# Designing a nanobody against Lactobacillus signal peptidase I

Target, signal peptidase I (possibly a single domain): MALFYLLFTFILSNDVVSGISMQPNFEDRDRVISVKHTEVKRNDIVILKAPHRALYIKRVIGMPGDRIKFKNDVLYINNQKTAEPYLTEGKRLYANGALYTSDFTLDKLQVTHGIAKVPQDSYFVMGDHRNVSRDSREIGYVSKDKIIGVVKLRYWPLQKITTY

Starting nanobody, numbered sequentially along its chain: QVQLVESGGGVVQAGGSLRLSCAASGSGFRIDFMAWYRQAPGNVRRLVAAIMDNGEPPNYEDSVRGRFTISRDNAENTVSLQMNSLKPEDTAIYYCNVNARRPGAPRTPASWGQGTQVTVSS

Predicted complex (target, then binder):
């Protein structure tokens, strides 16, 4: 009991997914376990503090120092085409032939104030449900201190148990 | 599939306004989100605005932010797009897009309306 309490107080976080921004990969009311205070890597799924006391679940697309461009549903990181296999089902379901991620470069977003590289100690995050997600395209770069944890396990619903 | 009826398109002078409406019909489904896309000649269909069923703020393409307002009426399963301060660049076919699910069933691709022409003359 005490060891389990200390684990979930200091190392792990138990979170309930809220919203549709990570559909179809995560559904509203999915239950996840996150690891706190761990290295964040590209494509990690993170729980983060957002403006107005909201909590978001998003995917890390931009790491510190990255330049990012989207053009015609193609992601370029540091001018290199980068695959997004986690979007395949969402494109089929939600875009069905239309553009799924709007075109942008980091410096052209109003919320980045012309800063073309992800700042040190910050990330650029996006939801997998690209056409509905409110994420770094609207709230800007996310400081490392806003990251609560990296999602490692979805344990509910039981038929959809998945590690990350 | 959900059946979609779009209305409200037409021809308007620059600076004018139009209101698009899209009603979703059918039974036994729940709508996850509703959206408007547009397609200008020679271009791909692109998102204009999307609104979710969960109270999160709507998503807007940057070029329409502040000029267009998306809204939904959950009782009527209707999505509307109020388009103000219209510019010739807004000329396109506008498509209603609805993602619906039936409880307990696998998700299926989003439904598209037939499209409604909006023409903004200078």

All structures and binding changes here are a model's predictions, not measurements.

## CDR1 and the base of CDR3

Round 1 mutates binder phenylalanine 33 to tyrosine and alanine 110 to serine. Phe33, in CDR1, rests against target Tyr94, His129 and Val132, while Ala110, in CDR3, pairs backbones with target Leu93. Carrying both mutations, the nanobody is predicted to bind more strongly, and it becomes the incumbent. Tyr33 keeps target His129 and Val132 but leaves Tyr94. Ser110 adds a backbone hydrogen bond to target Asn96, which may contribute to the gain.

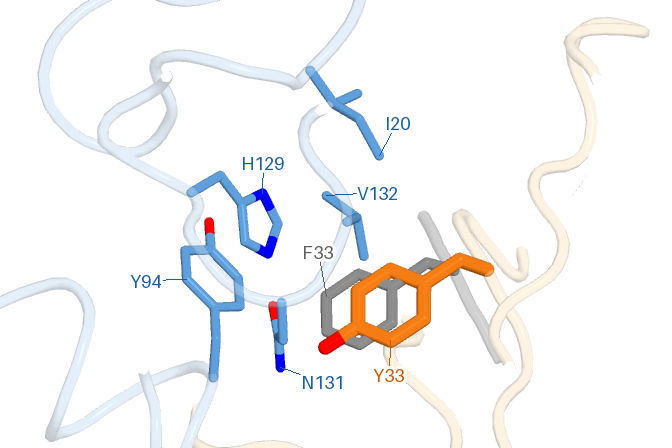
Phenylalanine 33 to tyrosine, with the old side chain gray, the new one orange, and target Ile20, Tyr94, His129, Asn131 and Val132 blue. Only one of the repeated predictions is pictured each time, with dashes for its possible hydrogen bonds; only those that persist from model to model count as bonds in the text.

Round 2 changes asparagine 97 to leucine and threonine 108 to lysine. These CDR3 residues graze target Tyr94 and Leu93, respectively. Owing to the pair, the modelled complex weakens greatly, and the incumbent stays. No reliable pose emerges, so contacts cannot explain the loss.

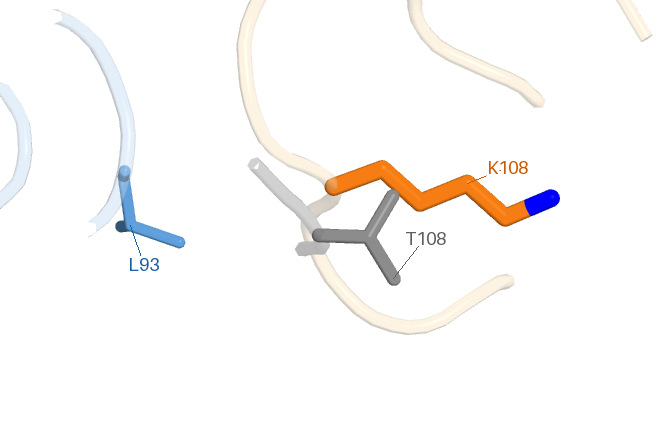
Threonine 108 to lysine, beside target Leu93.

Round 3 returns tyrosine 33 to phenylalanine and changes serine 110 to aspartate. Tyr33 meets target His129 and Val132, and Ser110 bonds to target Leu93 and Asn96. When these mutations are introduced, the predicted complex is weaker, and neither is kept. Phe33 retains only Val132, while Asp110 trades the Asn96 bond for contact with target Tyr94. Binder Leu47 and Asn59 also release target Asn131, suggesting a looser hold on that loop.

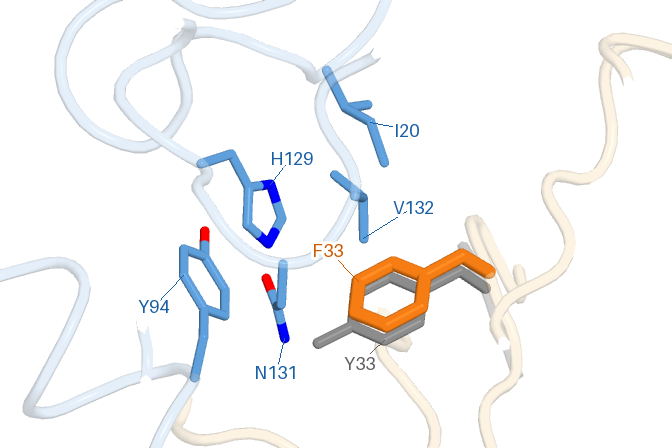
Tyrosine 33 to phenylalanine, near target Tyr94, His129 and Val132.

Round 4 mutates phenylalanine 29 to serine and threonine 108 to valine. Phe29, in CDR1, has no lasting contact, and Thr108 brushes target Leu93. Carrying this pair, the nanobody is expected to bind more strongly than the incumbent, and replaces it. Neither position gains a contact, but framework Arg45 and Trp112 now reach target Asn96, so the benefit may be indirect.

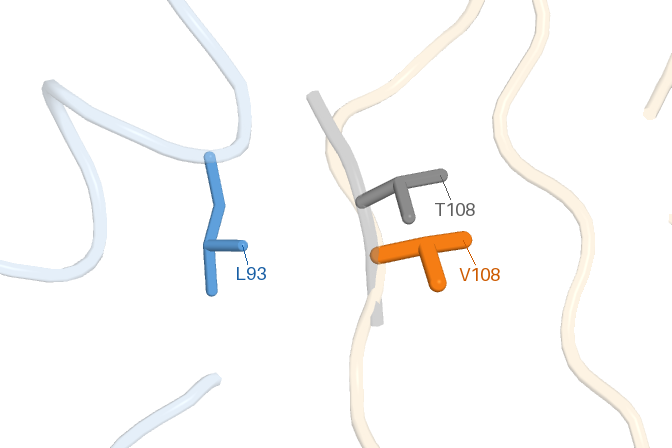
Threonine 108 to valine, beside target Leu93.

## CDR2 together with CDR3

Round 5 changes glycine 55 to asparagine and proline 109 to valine. Gly55, in CDR2, has no stable partner, while Pro109 leans on target Leu93. Owing to these mutations, the modelled complex strengthens, and both carry forward.

Neither new residue holds the target. Elsewhere, binder Arg101 forms a salt bridge with target Asp28, and binder Tyr33 leaves target His129 to hydrogen-bond with the backbone of Asn131. Binder Val108 now sits against target Ile20 and Tyr94. Removing the rigid proline may let CDR3 settle differently, though its effect is not isolated.

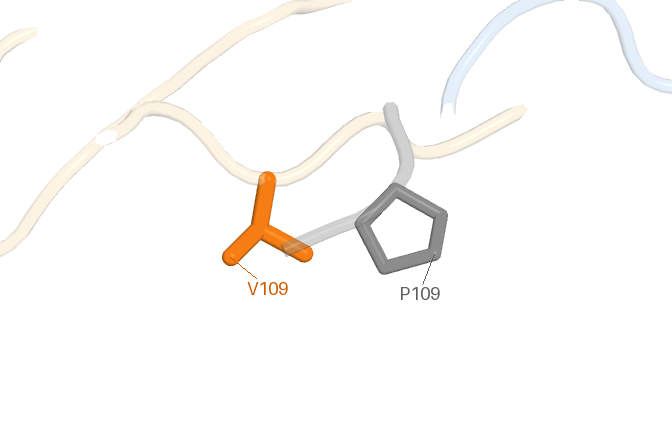
Proline 109 to valine, with the old binder laid onto the new pose and no target residue near enough to draw.

Round 6 mutates glutamate 56 to serine and valine 108 to glycine. Glu56, in CDR2, touches target Arg134. Val108 rests on target Ile20 and Tyr94, with backbone hydrogen bonds to Gln23 and Tyr94. When the pair is introduced, the predicted complex is weaker than the incumbent's. Ser56 loses Arg134 and Gly108 only skims Tyr94, so lost packing is a likely cause.

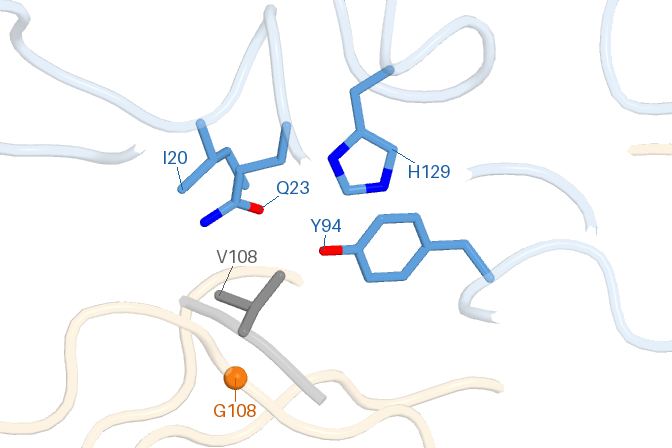
Valine 108 to glycine, among target Ile20, Gln23, Tyr94 and His129.

Round 7 repeats glutamate 56 to serine, now with valine 108 to isoleucine, starting from the same contacts. Carrying these, the nanobody is predicted to bind far more weakly than the incumbent. Ile108 touches target Ile20, Gln23 and Tyr94 but lacks valine's backbone hydrogen bonds. Since Ser56 is shared with round 6, isoleucine fares worse here than glycine, perhaps because extra bulk displaces the backbone.

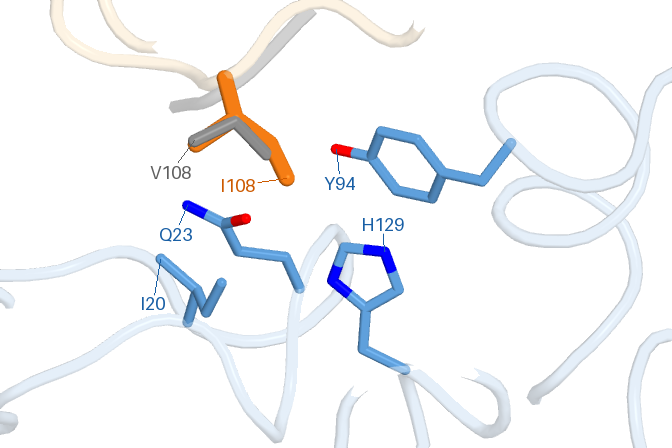
Valine 108 to isoleucine, among target Ile20, Gln23, Tyr94 and His129.

Round 8 changes proline 57 to leucine and arginine 101 to leucine. Pro57, in CDR2, lies against target Arg134, and Arg101, in CDR3, pairs with target Asp28. Owing to these mutations, the computed complex weakens, and the incumbent stands. Neither leucine finds a lasting partner. Leucine cannot balance an aspartate's charge, which probably accounts for part of the loss.

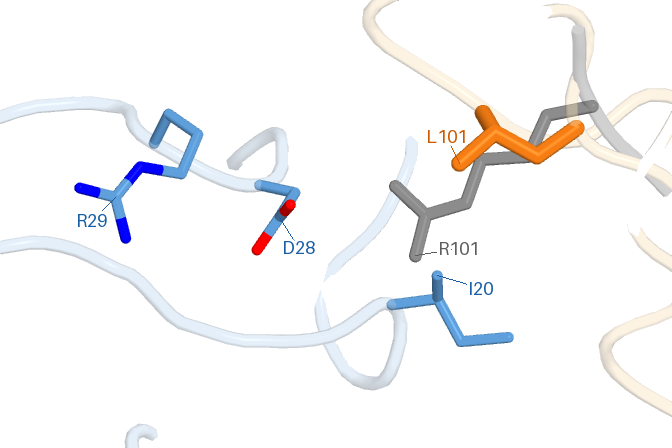
Arginine 101 to leucine, near target Ile20, Asp28 and Arg29.

## Around target Ile20, Gln23 and Asp28

Round 9 mutates arginine 101 to asparagine and alanine 105 to glycine. Arg101 bridges to target Asp28, and Ala105 grazes target Arg29. When both are introduced, the modelled complex is much weaker than the incumbent's. The short, neutral Asn101 merely brushes target Ile20, and binder Arg107 and Val108 release target Gln23. Lost charge pairing and added flexibility may together unsettle the loop.

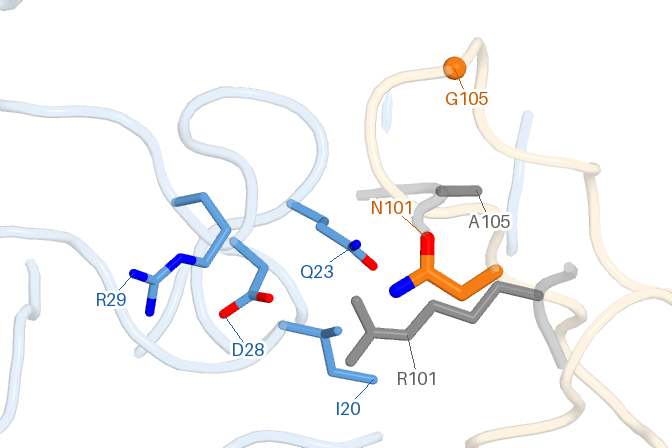
Arginine 101 to asparagine and alanine 105 to glycine, near target Ile20, Gln23, Asp28 and Arg29.

Round 10 changes asparagine 99 to aspartate and arginine 107 to phenylalanine, both in CDR3. Asn99 lightly touches target Tyr94, His129 and Val132. Arg107 meets target Gln23 and forms a salt bridge with Glu27, close to the like-charged Lys160. Carrying the pair, the nanobody is expected to bind far more weakly, so both are dropped. The pose is too uncertain to show why.

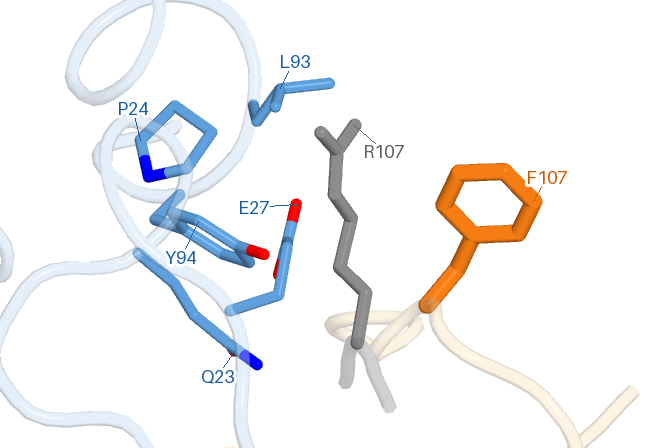
Arginine 107 to phenylalanine, laid onto the earlier design's pose, near target Gln23, Pro24 and Glu27.

Round 11 mutates asparagine 99 to isoleucine and valine 108 to phenylalanine. Both originals border target Tyr94, Asn99 loosely and Val108 closely. Owing to these mutations, the predicted complex weakens sharply relative to the incumbent. Ile99 settles on Tyr94, while Phe108 leaves it and loses the backbone hydrogen bonds. Binder Pro106 and Arg107 also part from target Gln23, suggesting that added bulk pushes the loop aside.

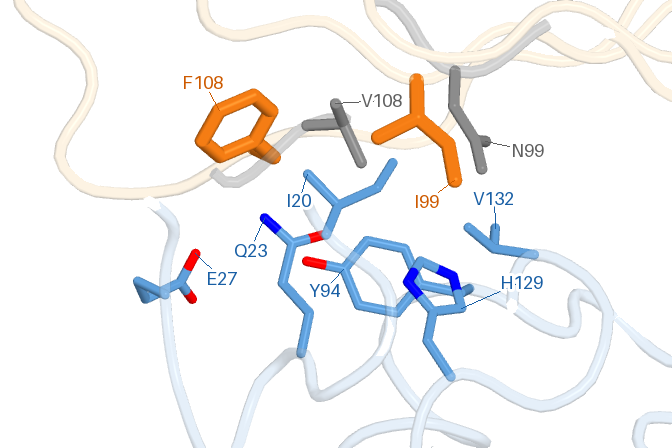
Valine 108 to phenylalanine and asparagine 99 to isoleucine, near target Ile20, Gln23 and Tyr94.

Round 12 changes aspartate 32 to glutamate and glycine 104 to phenylalanine. Asp32, in CDR1, touches target Ile20, and Gly104, in CDR3, makes a backbone hydrogen bond to target Arg29. With both introduced, the computed complex is far weaker than the incumbent's. Glu32 keeps Ile20, but Phe104 loses Arg29, and the salt bridge to target Asp28 disappears. The loop may need a shape that glycine adopts more easily.

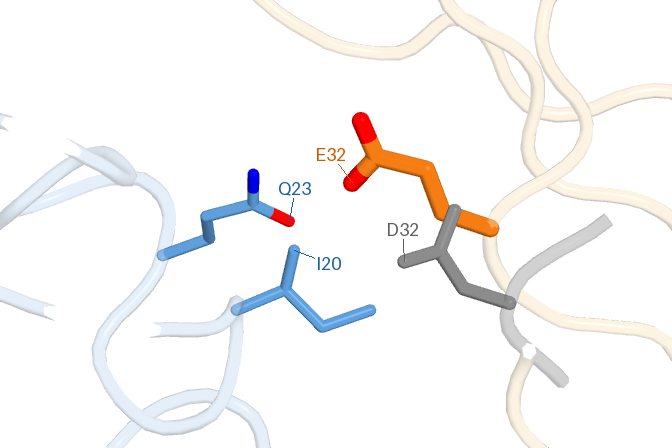
Aspartate 32 to glutamate, beside target Ile20 and Gln23.

Round 13 mutates arginine 101 to tyrosine and glycine 104 to serine, replacing the partners of target Asp28 and Arg29. Carrying these, the nanobody is predicted to bind much more weakly than the incumbent. Neither replacement holds the target, and binder Val108 loses its backbone hydrogen bonds, so the disturbance appears to spread along CDR3.

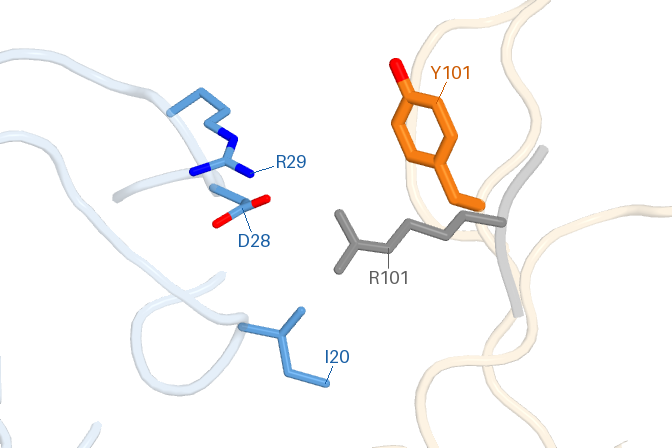
Arginine 101 to tyrosine, near target Ile20, Asp28 and Arg29.

## The CDR3 segment facing target Glu27

Round 14 changes asparagine 59 to aspartate and arginine 107 to leucine. Asn59, in CDR2, skims target Glu138, while Arg107 pairs with target Glu27. Owing to the two mutations, the modelled complex weakens, and the incumbent remains. Leu107 lies against target Gln23, Pro24 and Glu27 without a salt bridge, and Asp59 puts a negative charge beside Glu138. Either electrostatic change could be costly.

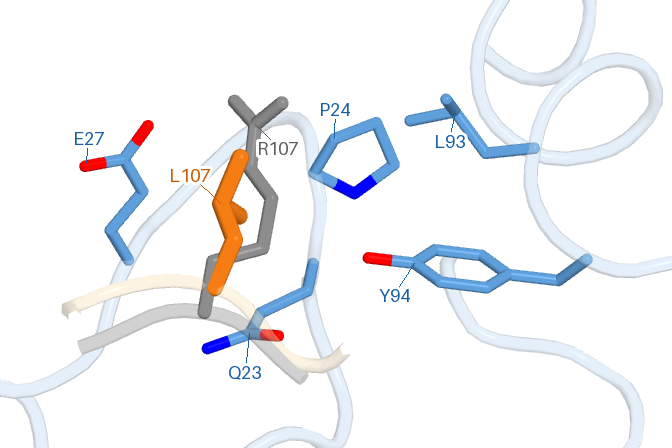
Arginine 107 to leucine, near target Gln23, Pro24 and Glu27.

Round 15 mutates proline 106 to aspartate and valine 108 to phenylalanine. Both originals make backbone hydrogen bonds to target Gln23. When the pair is introduced, the predicted complex is far weaker than the incumbent's. Asp106 only grazes target Lys160, and Phe108 scarcely reaches target Gln23 and Tyr94. Crowding at 108 is again plausible, though losing proline may also matter.

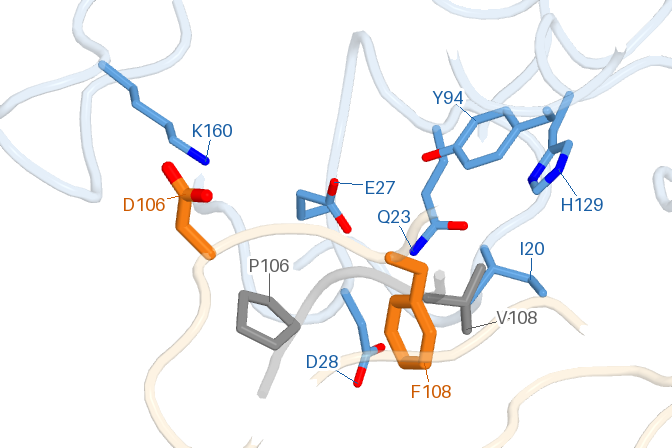
Valine 108 to phenylalanine and proline 106 to aspartate, near target Gln23, Tyr94 and Lys160.

Round 16 changes tyrosine 33 to arginine and arginine 107 to tyrosine. Tyr33 holds target Asn131 and Val132, and Arg107 holds target Gln23 and Glu27. Carrying this swap, the nanobody is expected to bind far more weakly than the incumbent. Arg33 preserves the Asn131 hydrogen bond and Val132 contact, but Tyr107 hardly reaches its partners. The missing salt bridge probably contributes.

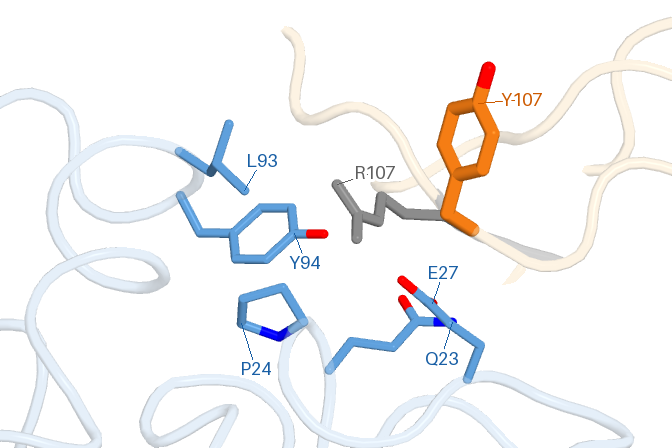
Arginine 107 to tyrosine, near target Gln23, Pro24 and Glu27.

Round 17 mutates arginine 107 to glutamine and valine 108 to glycine. Together the originals cover target Ile20, Gln23, Glu27 and Tyr94. Owing to these mutations, the computed complex weakens, and neither is kept. Gln107 only brushes target Leu93, Gly108 has no stable partner, and binder Arg101 loses target Asp28, suggesting that CDR3 slips out of place.

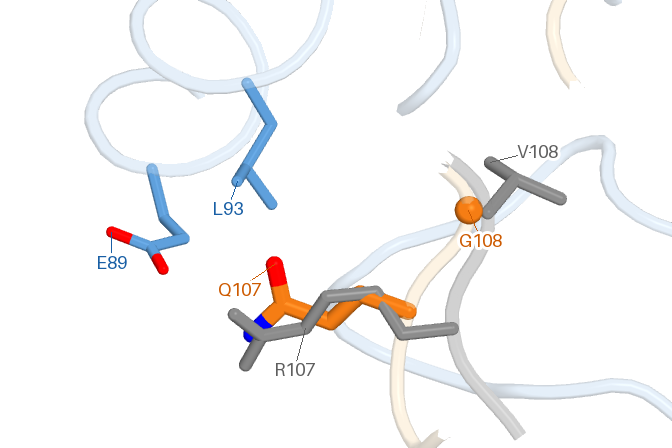
Arginine 107 to glutamine and valine 108 to glycine, with the old binder laid onto the new pose, near target Glu89 and Leu93.

## The whole interface

The best design is the incumbent from round 5, which carries Ser29, Tyr33, Asn55, Val108, Val109 and Ser110. Its interface is modelled with confidence, and it is predicted to bind far better than the start.

Final nanobody: QVQLVESGGGVVQAGGSLRLSCAASGSGSRIDYMAWYRQAPGNVRRLVAAIMDNNEPPNYEDSVRGRFTISRDNAENTVSLQMNSLKPEDTAIYYCNVNARRPGAPRVVSSWGQGTQVTVSS

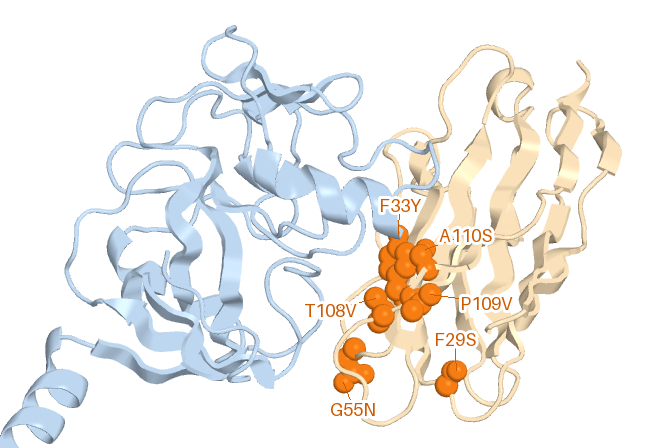
The final complex, with the target pale blue, the binder pale orange and side chains that differ from the start as orange spheres.

The predictions favor a CDR3 with long, positive side chains at 101 and 107, where arginines pair with target Asp28 and Glu27. At 108 they favor a compact hydrophobic valine, which fits against target Ile20 and Tyr94 while its backbone stays hydrogen-bonded. Binder Gly104 and Pro106 add backbone bonds to target Arg29 and Gln23.

Outside CDR3, the favored design sets aromatic Tyr33 against target Asn131 and Val132, and Glu56 and Pro57 against target Arg134. Framework Tyr37, Val44, Arg45 and Arg46 cover target Ala98 and Leu99, with Arg46 pairing with target Asp103, though no round varies them.

Because mutations come in pairs, these preferences are inferences. The predictions argue against removing either CDR3 arginine, enlarging Val108 or reducing it to glycine, replacing Gly104, and placing an acidic side chain beside target Glu138.